User: The target is a bacterial HEPN domain-containing protein, possibly just one domain of it.

Target sequence: MGRHRGRPRQTELRRAVSAAYYAIFHVLAACGANLLVGTTRAHRSQPAWRQTYRSLEHRQAKNQCNIRQVMNRFPADIQAFGEQFVAMQVRRHEADYDPLATFSRSTVQQWIDETEKVIDLFQKTQRLDRCAFAVFVLFKLRR

Starting nanobody, numbered sequentially along the chain: QVQLQESGGGLVQAGGSLRLSCAASGNIYDINSMGWYRQAPGKEREFVAAITLWDKAEYADSVKGRFTISRDNAKNTVYLQMNSLKPEDTAVYYCASRFGSYWGQGTQVTVSS

Predicted structure:
Amino acid sequence: MGRHRGRPRQTELRRAVSAAYYAIFHVLAACGANLLVGTTRAHRSQPAWRQTYRSLEHRQAKNQCNIRQVMNRFPADIQAFGEQFVAMQVRRHEADYDPLATFSRSTVQQWIDETEKVIDLFQKTQRLDRCAFAVFVLFKLRR
Amino acid sequence: QVQLQESGGGLVQAGGSLRLSCAASGNIYDINSMGWYRQAPGKEREFVAAITLWDKAEYADSVKGRFTISRDNAKNTVYLQMNSLKPEDTAVYYCASRFGSYWGQGTQVTVSS
């Protein structure tokens, strides 16, 4: 139960924002590694899986999720995932680097709940759509 | 700090049309995906339509083909074009964020037979 029920410390709220962002970030990284390399240890290269997982870059993924001409091709639940990813990255940056930003418990909880809903819906989308999205965010389009 | 203001409701005869508007203000990351819900007297609030930031629309089966959701991101406004209205479309229509975290006050739509 047990926590102080009044105004929580800003450091705790900032950590919660960062944790929510890393949850959605790591869902995307795992999605890419599993779909491109393989899900089971017995049937995949562990070094390749690790390299693919680690290839997701914060700024690049945000930039790709803002490319309307490609994002509008995905189902709505993948588009919502991309929207939440960008929003949470911006919020995490404020939580990590803006000493004047303040966060309320209710707003942070709302962001956590939205992030959980978006992740759940994303994982229920068609495998081929998730694969196409993962490729799009992991790799720049050749130009 | 998100504020949603619906307009465009009213009384219309069956077969008619209405266009609802929802003006949104506040932090843009809180109003990316938006939608419309409705509640008829004595019934639970139900999903009508939603639209992503990039114009991908979803609809309840009961309104597909008759209703069109759209948005103007320059104005932070979401629209619901309602055609071929039926008496069963009578309800208070609410603009809301996609996951129901923010709601407008609602606008009444009444369809007479």
């Amino acid at each position: 139960m047990g926590r102080h029920r009044g105004r929580p410390r800003q450091t705790e709220l900032r950590r919660a924002v960062s944790a929510a962002y890393y949850a959605i970030f790591h869902v995307l990284a795992a999605c890419g590694a599993n779909l491109l390399v393989g899900t089971t240890r017995a049937h995949r290269s562990q070094p390749a899986w690790r390299q693919t997982y680690r290839s997701l870059e914060h700024r690049q993924a945000k930039n790709q999720c803002n490319i309307r001409q490609v994002m509008n091709r995905f189902p709505a639940d993948i588009q919502a995932f991309g929207e939440q990813f960008v929003a949470m990255q911006v919020r995490r940056h404020e939580a990590d680097y803006d000493p004047l930003a303040t966060f309320s418990r209710s707003t942070v909880q709302q962001w956590i709940d939205e992030t959980e809903k978006v992740i759940d819906l994303f994982q229920k989308t068609q495998r081929l759509d998730r694969c196409a999205f993962a490729v799009f965010v992991l790799f720049k389009l050749r130009r | 700090q998100v504020q949603l203001q619906e307009s465009g409701g009213g009384l219309v005869q069956a077969g008619g049309s209405l266009r609802l508007s929802c003006a949104a203000s506040g932090n843009i990351y809180d109003i990316n995906s938006m939608g419309w819900y409705r509640q008829a007297p004595g019934k639970e609030r139900e999903f009508v339509a939603a639209i992503t930031l990039w114009d991908k629309a979803e609809y309840a089966d009961s309104v597909k083909g008759r209703f069109t959701i759209s948005r103007d991101n320059a104005k932070n406004t979401v629209y619901l074009q309602m055609n071929s209205l039926k008496p069963e479309d009578t309800a208070v229509y609410y603009c809301a964020s996609r996951f129901g975290s923010y709601w407008g006050q609602g606008t009444q739509v009444t369809v007479s037979s």

Model: Every structure and binding outcome here is a computed prediction rather than a measurement.

User: The first trial is R to T at position 98, in CDR3. R98 forms a salt bridge with the target's D77 and rests against A80. Does this improve, impair or maintain binding?

Model: It likely impairs binding, so the starting design remains the running best. No reliable complex emerges. Threonine is short and neutral, so it presumably cannot replace the pairing with D77.

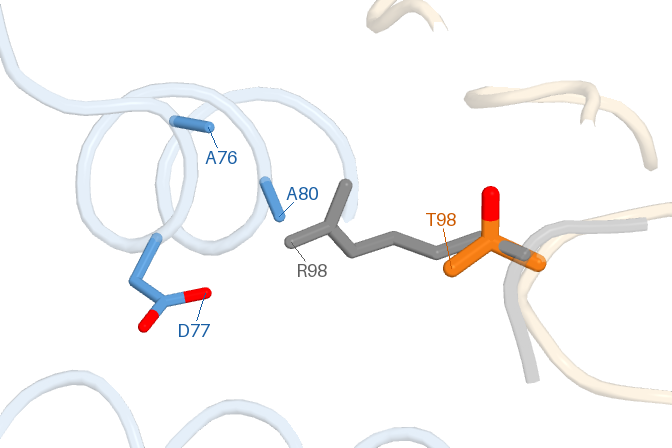
R to T at position 98 on the earlier design's pose, near target A76, D77 and A80, with the old side chain gray, the new one orange and target residues blue. The close-ups each come from a single predicted structure, whose polar contacts are dashed; some don't hold up in repeat predictions, and the text doesn't count them.

User: Next is F to L at position 99, also in CDR3, where F99 lies against the target's K117, V118 and L121. Which binds more strongly, the variant or the running best?

Model: The running best, by prediction, so F99 stays. The variant's placement is uncertain. Leucine is hydrophobic too, but may cover this patch less fully than a broad ring.

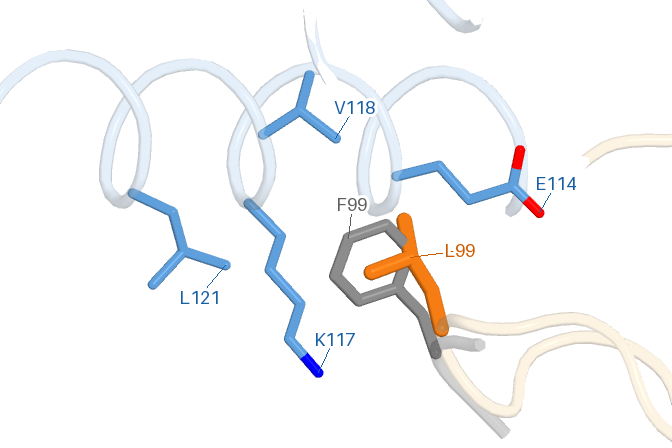
F to L at position 99, with target E114, K117, V118 and L121.

User: Take N to Q at position 32 in CDR1 with L to K at position 53 in CDR2. Both old side chains contact the target's E83, and L53 hydrogen bonds to it through the backbone. Good idea or bad?

Model: Good idea: predicted affinity rises sharply, making this the running best. Both positions keep their E83 contacts. Q32 adds a hydrogen bond to that residue's backbone and K53 adds one to the target's N66, while the binder's W54 leaves N72. Longer polar side chains probably reach more partners, though neither substitution can be credited separately.

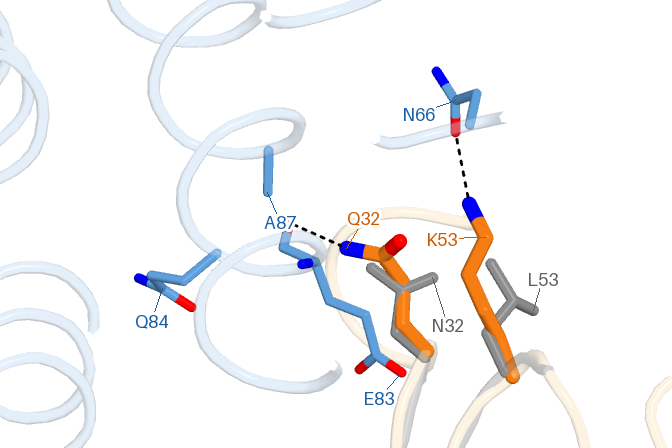
L to K at position 53 and N to Q at position 32, with target N66, E83, Q84 and A87.

User: In CDR2, K56 sits against the target's P75, A76 and Q79. What does K to V at position 56 do to binding?

Model: It likely impairs it severely and is dropped. The variant finds no dependable pose. Valine branches right beside the backbone, which may crowd a spot that flexible lysine tolerates.

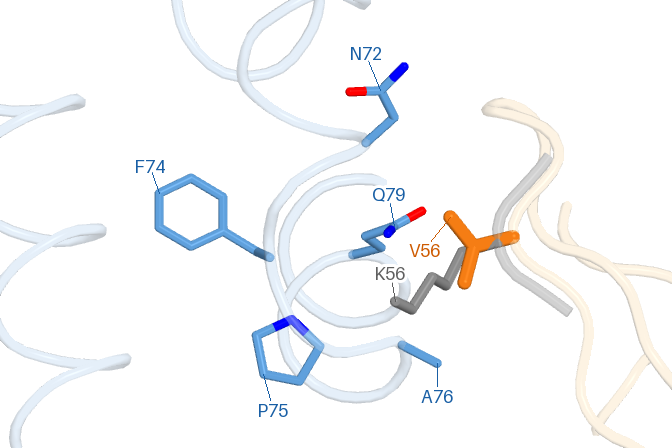
K to V at position 56, with target N72, F74, P75, A76 and Q79.

User: Two CDR2 substitutions come together: W to N at position 54 and E to A at position 58. W54 covers the target's N66, R68, M71 and Q79, while E58 touches A76 near the similarly charged D77. How does the pair rank?

Model: The running best is predicted to bind far more strongly and stays. The variant cannot be placed reliably. Losing tryptophan's broad surface may outweigh any relief of charge repulsion, but the two effects cannot be separated.

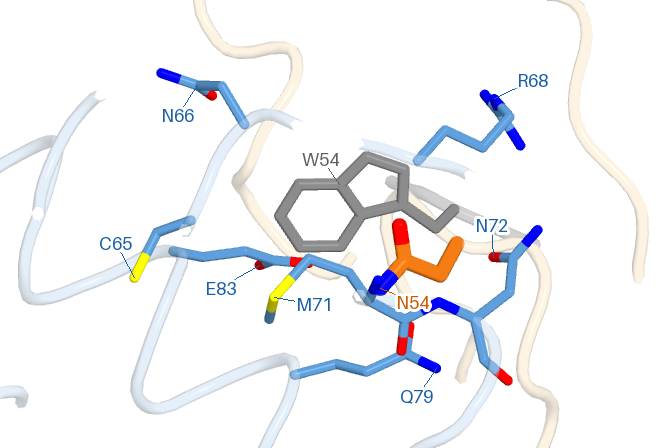
W to N at position 54 on the earlier design's pose, with target residues including N66, R68, M71 and Q79.

User: Is Y to H at position 29 a good idea? In CDR1, Y29 leans on the target's V86, A87 and V90, and its backbone hydrogen bonds to R91.

Model: Bad idea; predicted binding drops steeply, so Y29 stays. No convincing complex forms in the model. The smaller, polar histidine ring probably suits this hydrophobic patch poorly.

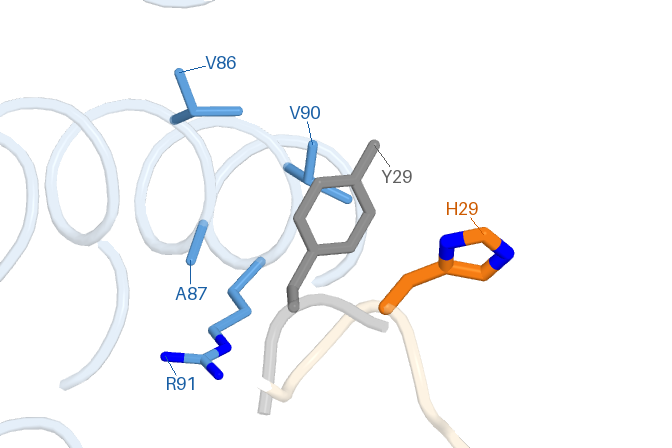
Y to H at position 29 on the earlier design's pose, with target V86, A87, V90 and R91.

User: What is your estimate for Y to F at position 29, against that same patch?

Model: It likely impairs binding severely as well, and is set aside with no trustworthy pose. Only the hydroxyl is removed, and tyrosine's modeled hydrogen bond comes from its backbone, so the contacts do not explain this loss.

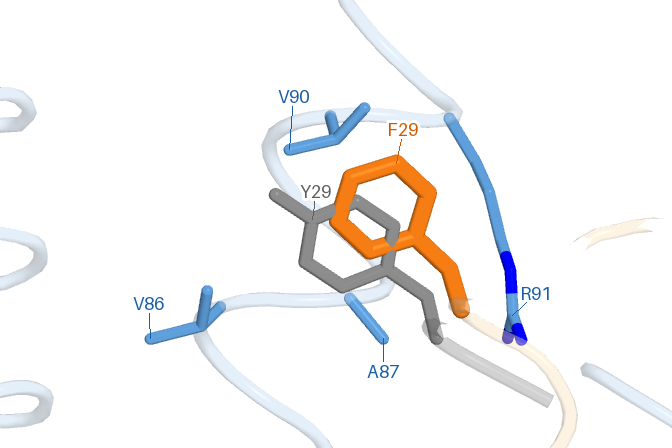
Y to F at position 29, with target V86, A87, V90 and R91.

User: S97, in CDR3, has no consistent contact with the target. Rank S to R at position 97 against the running best.

Model: The variant is predicted to be stronger and becomes the running best. R97 forms a salt bridge with the target's E114, which seems to outweigh its closeness to the target's positive R91. Nearby, the binder's F99 gains contact with A80 as R98 loses it, and its S101 lets go of Q110 and E114.

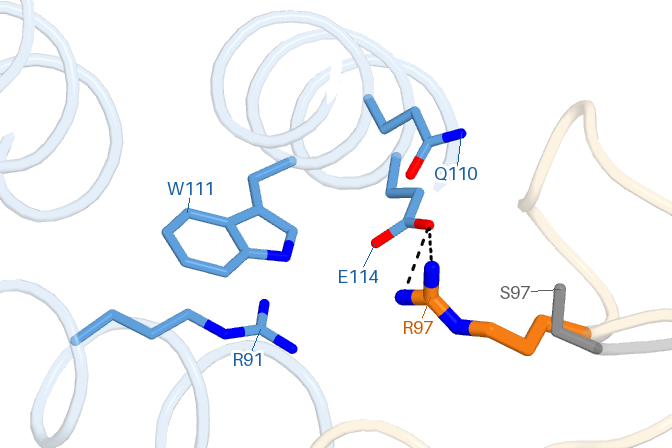
S to R at position 97, with target R91, Q110, W111 and E114.

User: F99 now contacts the target's A80, E114, K117, V118 and L121, with a backbone hydrogen bond to K117. F to R at position 99: good or bad?

Model: Bad; expected affinity falls a long way, and F99 is kept. The variant has no clear binding position. Arginine would bring charge onto hydrophobic V118 and L121, beside positive K117, a plausible mismatch.

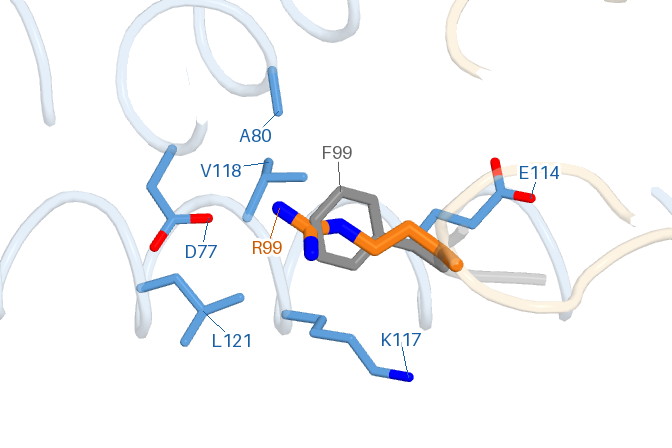
F to R at position 99, with target D77, A80, E114, K117, V118 and L121.

User: Consider T to Y at position 52 with D to Y at position 55, both in CDR2. T52 touches the target's A76 and Q79, hydrogen bonding to the latter, and D55 forms a salt bridge with R68. Does binding improve, suffer or hold?

Model: It likely suffers badly, so neither is kept. The modeled pose is unreliable. A large ring may not fit at 52, and tyrosine at 55 gives up the charge pairing. Either could be responsible.

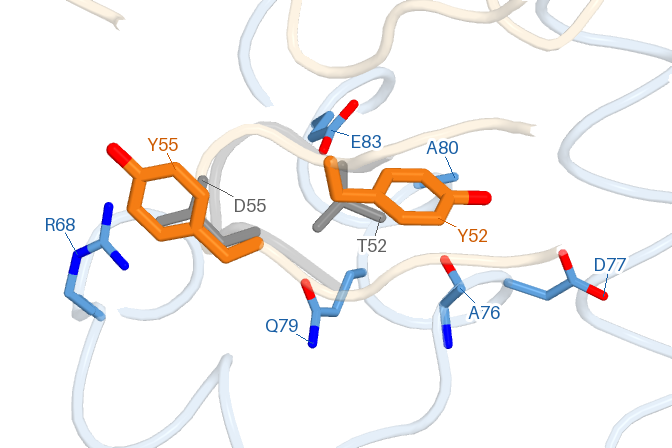
T to Y at position 52 and D to Y at position 55 on the earlier design's pose, with target residues including R68, A76 and Q79.

User: F to L at position 99 returns, now alongside R97, with the ring still spanning the target's A80, E114, K117, V118 and L121. Which design is stronger?

Model: The running best, by a wide predicted margin, so it stays. L99 touches only K117, supporting the idea that this patch needs the ring's breadth. The binder's Q32 also loses its hydrogen bond to E83, and contacts gained by its W54, R98 and S101 apparently do not compensate.

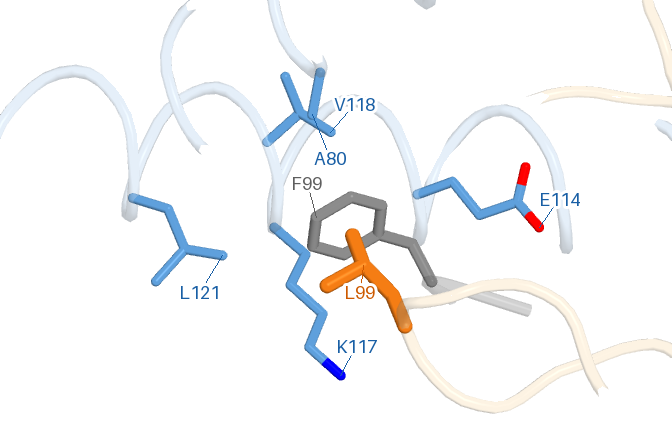
F to L at position 99, with target A80, E114, K117, V118 and L121.

User: K56 currently rests on the target's A76 and Q79. Is K to G at position 56 a good move or a bad one?

Model: A good one: predicted affinity rises, and this becomes the running best. G56 hydrogen bonds to Q79 through its backbone. The binder's R98 takes back A80 from F99, and its S101 regains the hydrogen bond to E114. Having no side chain may let the loop settle closer, which fits valine's poor showing.

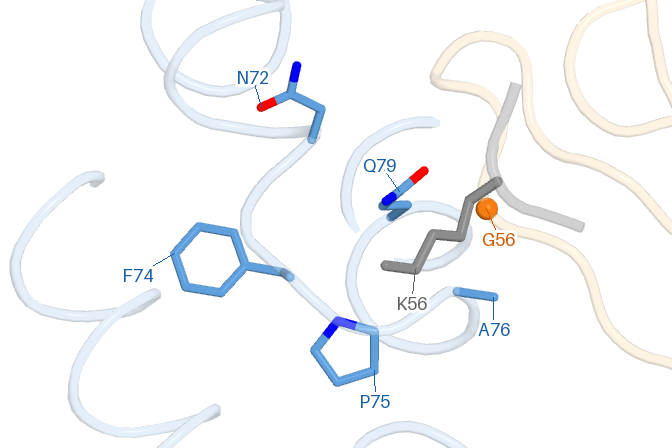
K to G at position 56, with target N72, F74, P75, A76 and Q79.

User: Estimate Y to H at position 29 combined with S to K at position 101. Y29 still holds the target's V86, A87, V90 and R91. In CDR3, S101 touches Q110 and hydrogen bonds to E114.

Model: The pair likely impairs binding severely and is discarded. H29 has no lasting contact, and K101 only grazes the target's D113. The binder's Q32 trades its hydrogen bond to E83 for ones to Q84 and R91, while its K53 and W54 lose N66. Histidine alone fared badly earlier, so it may suffice to explain this, leaving lysine's effect unknown.

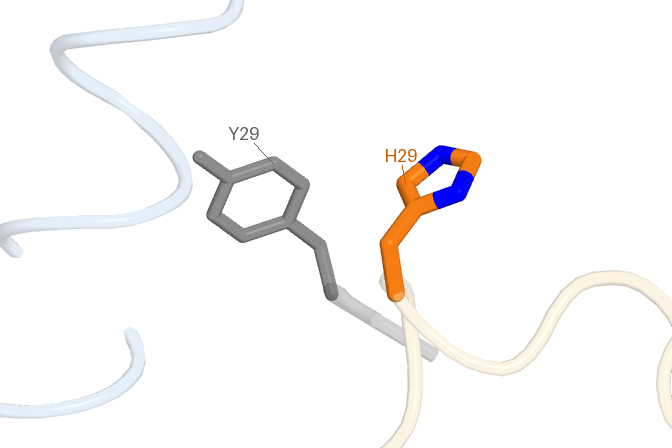
Y to H at position 29, with the old binder laid onto the new pose and no target residue close enough to draw.

User: Rank G to R at position 56 plus R to T at position 97. G56 has its backbone hydrogen bond to the target's Q79, and R97 pairs with E114 near R91.

Model: The running best is predicted to be much stronger and is retained. R56 lies along the target's P75, A76 and Q79 and hydrogen bonds to the F74 backbone. T97 makes no stable contact, though the binder's Y102 picks up Q110. Losing the salt bridge and glycine's hydrogen bond may both matter, despite the added contacts.

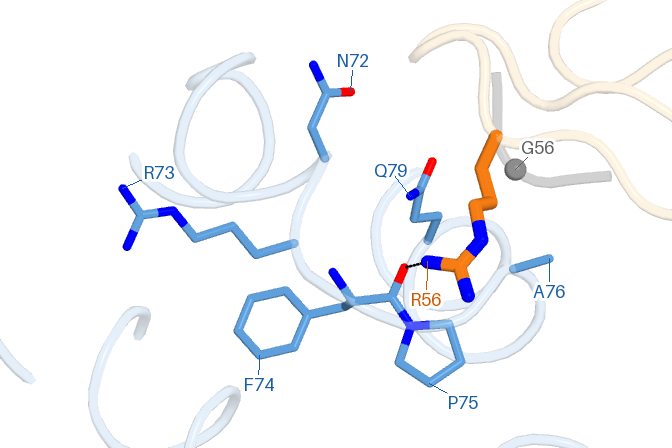
G to R at position 56, with target N72, R73, F74, P75, A76 and Q79.

User: Y to L at position 29 replaces the ring lying on the target's V86, A87 and V90. Good idea or bad?

Model: Bad idea; predicted binding drops, so Y29 remains. L29 keeps A87, V90 and the backbone bond to R91 but misses V86. The binder's Q32 loses its hydrogen bond to E83, while its Y102 gains Q110. Reduced coverage may contribute, but cannot be the whole story, since phenylalanine also fared poorly.

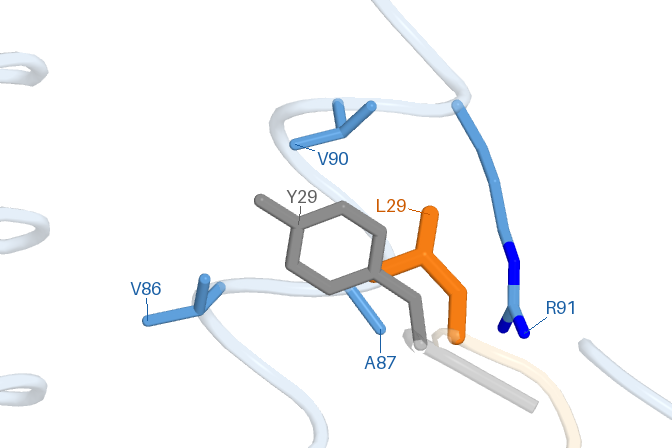
Y to L at position 29, with target V86, A87, V90 and R91.

User: How does G to I at position 56 affect binding, given glycine's backbone bond to the target's Q79?

Model: It likely impairs it severely, and G56 stays. No credible pose appears. Like valine, isoleucine branches next to the backbone and probably crowds the loop or restricts its shape.

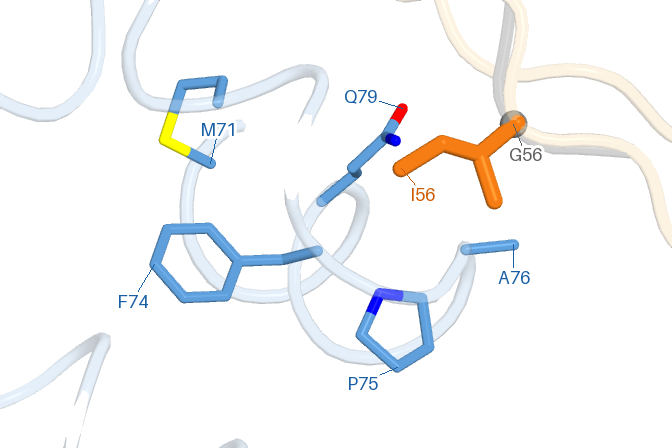
G to I at position 56 on the earlier design's pose, with target M71, F74, P75, A76 and Q79.

User: Which design comes out best overall?

Model: The one carrying N to Q at position 32, L to K at position 53, K to G at position 56 and S to R at position 97. It is predicted to bind far better than the start, with a confidently modeled interface.

Final sequence: QVQLQESGGGLVQAGGSLRLSCAASGNIYDIQSMGWYRQAPGKEREFVAAITKWDGAEYADSVKGRFTISRDNAKNTVYLQMNSLKPEDTAVYYCARRFGSYWGQGTQVTVSS

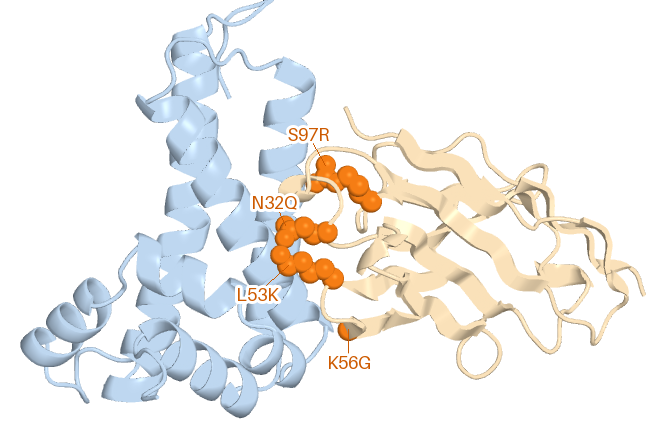
The whole final complex, with the target pale blue, the binder pale orange and side chains that differ from the start as orange spheres.

User: What does this target want from a binder?

Model: The predictions favor aromatic side chains on two hydrophobic patches: tyrosine specifically at binder position 29, against the target's V86, A87 and V90, and phenylalanine at 99, against K117, V118 and L121.

They also favor long polar side chains at 32 and 53, tested only together, around the target's E83 and N66. Position 56 does best as glycine, with its backbone bonding to Q79, and 97 as arginine, reaching E114. The binder's R98 is preferred over threonine, although its starting salt bridge is absent from the final model.

The binder's T52, W54, D55, E58 and S101 look worth keeping, but were changed only in pairs. Its D30 and S33, which bond to the target's R91 and E83, are untested.

The predictions argue against valine or isoleucine at 56, leucine or arginine at 99, and histidine, leucine or even phenylalanine at 29.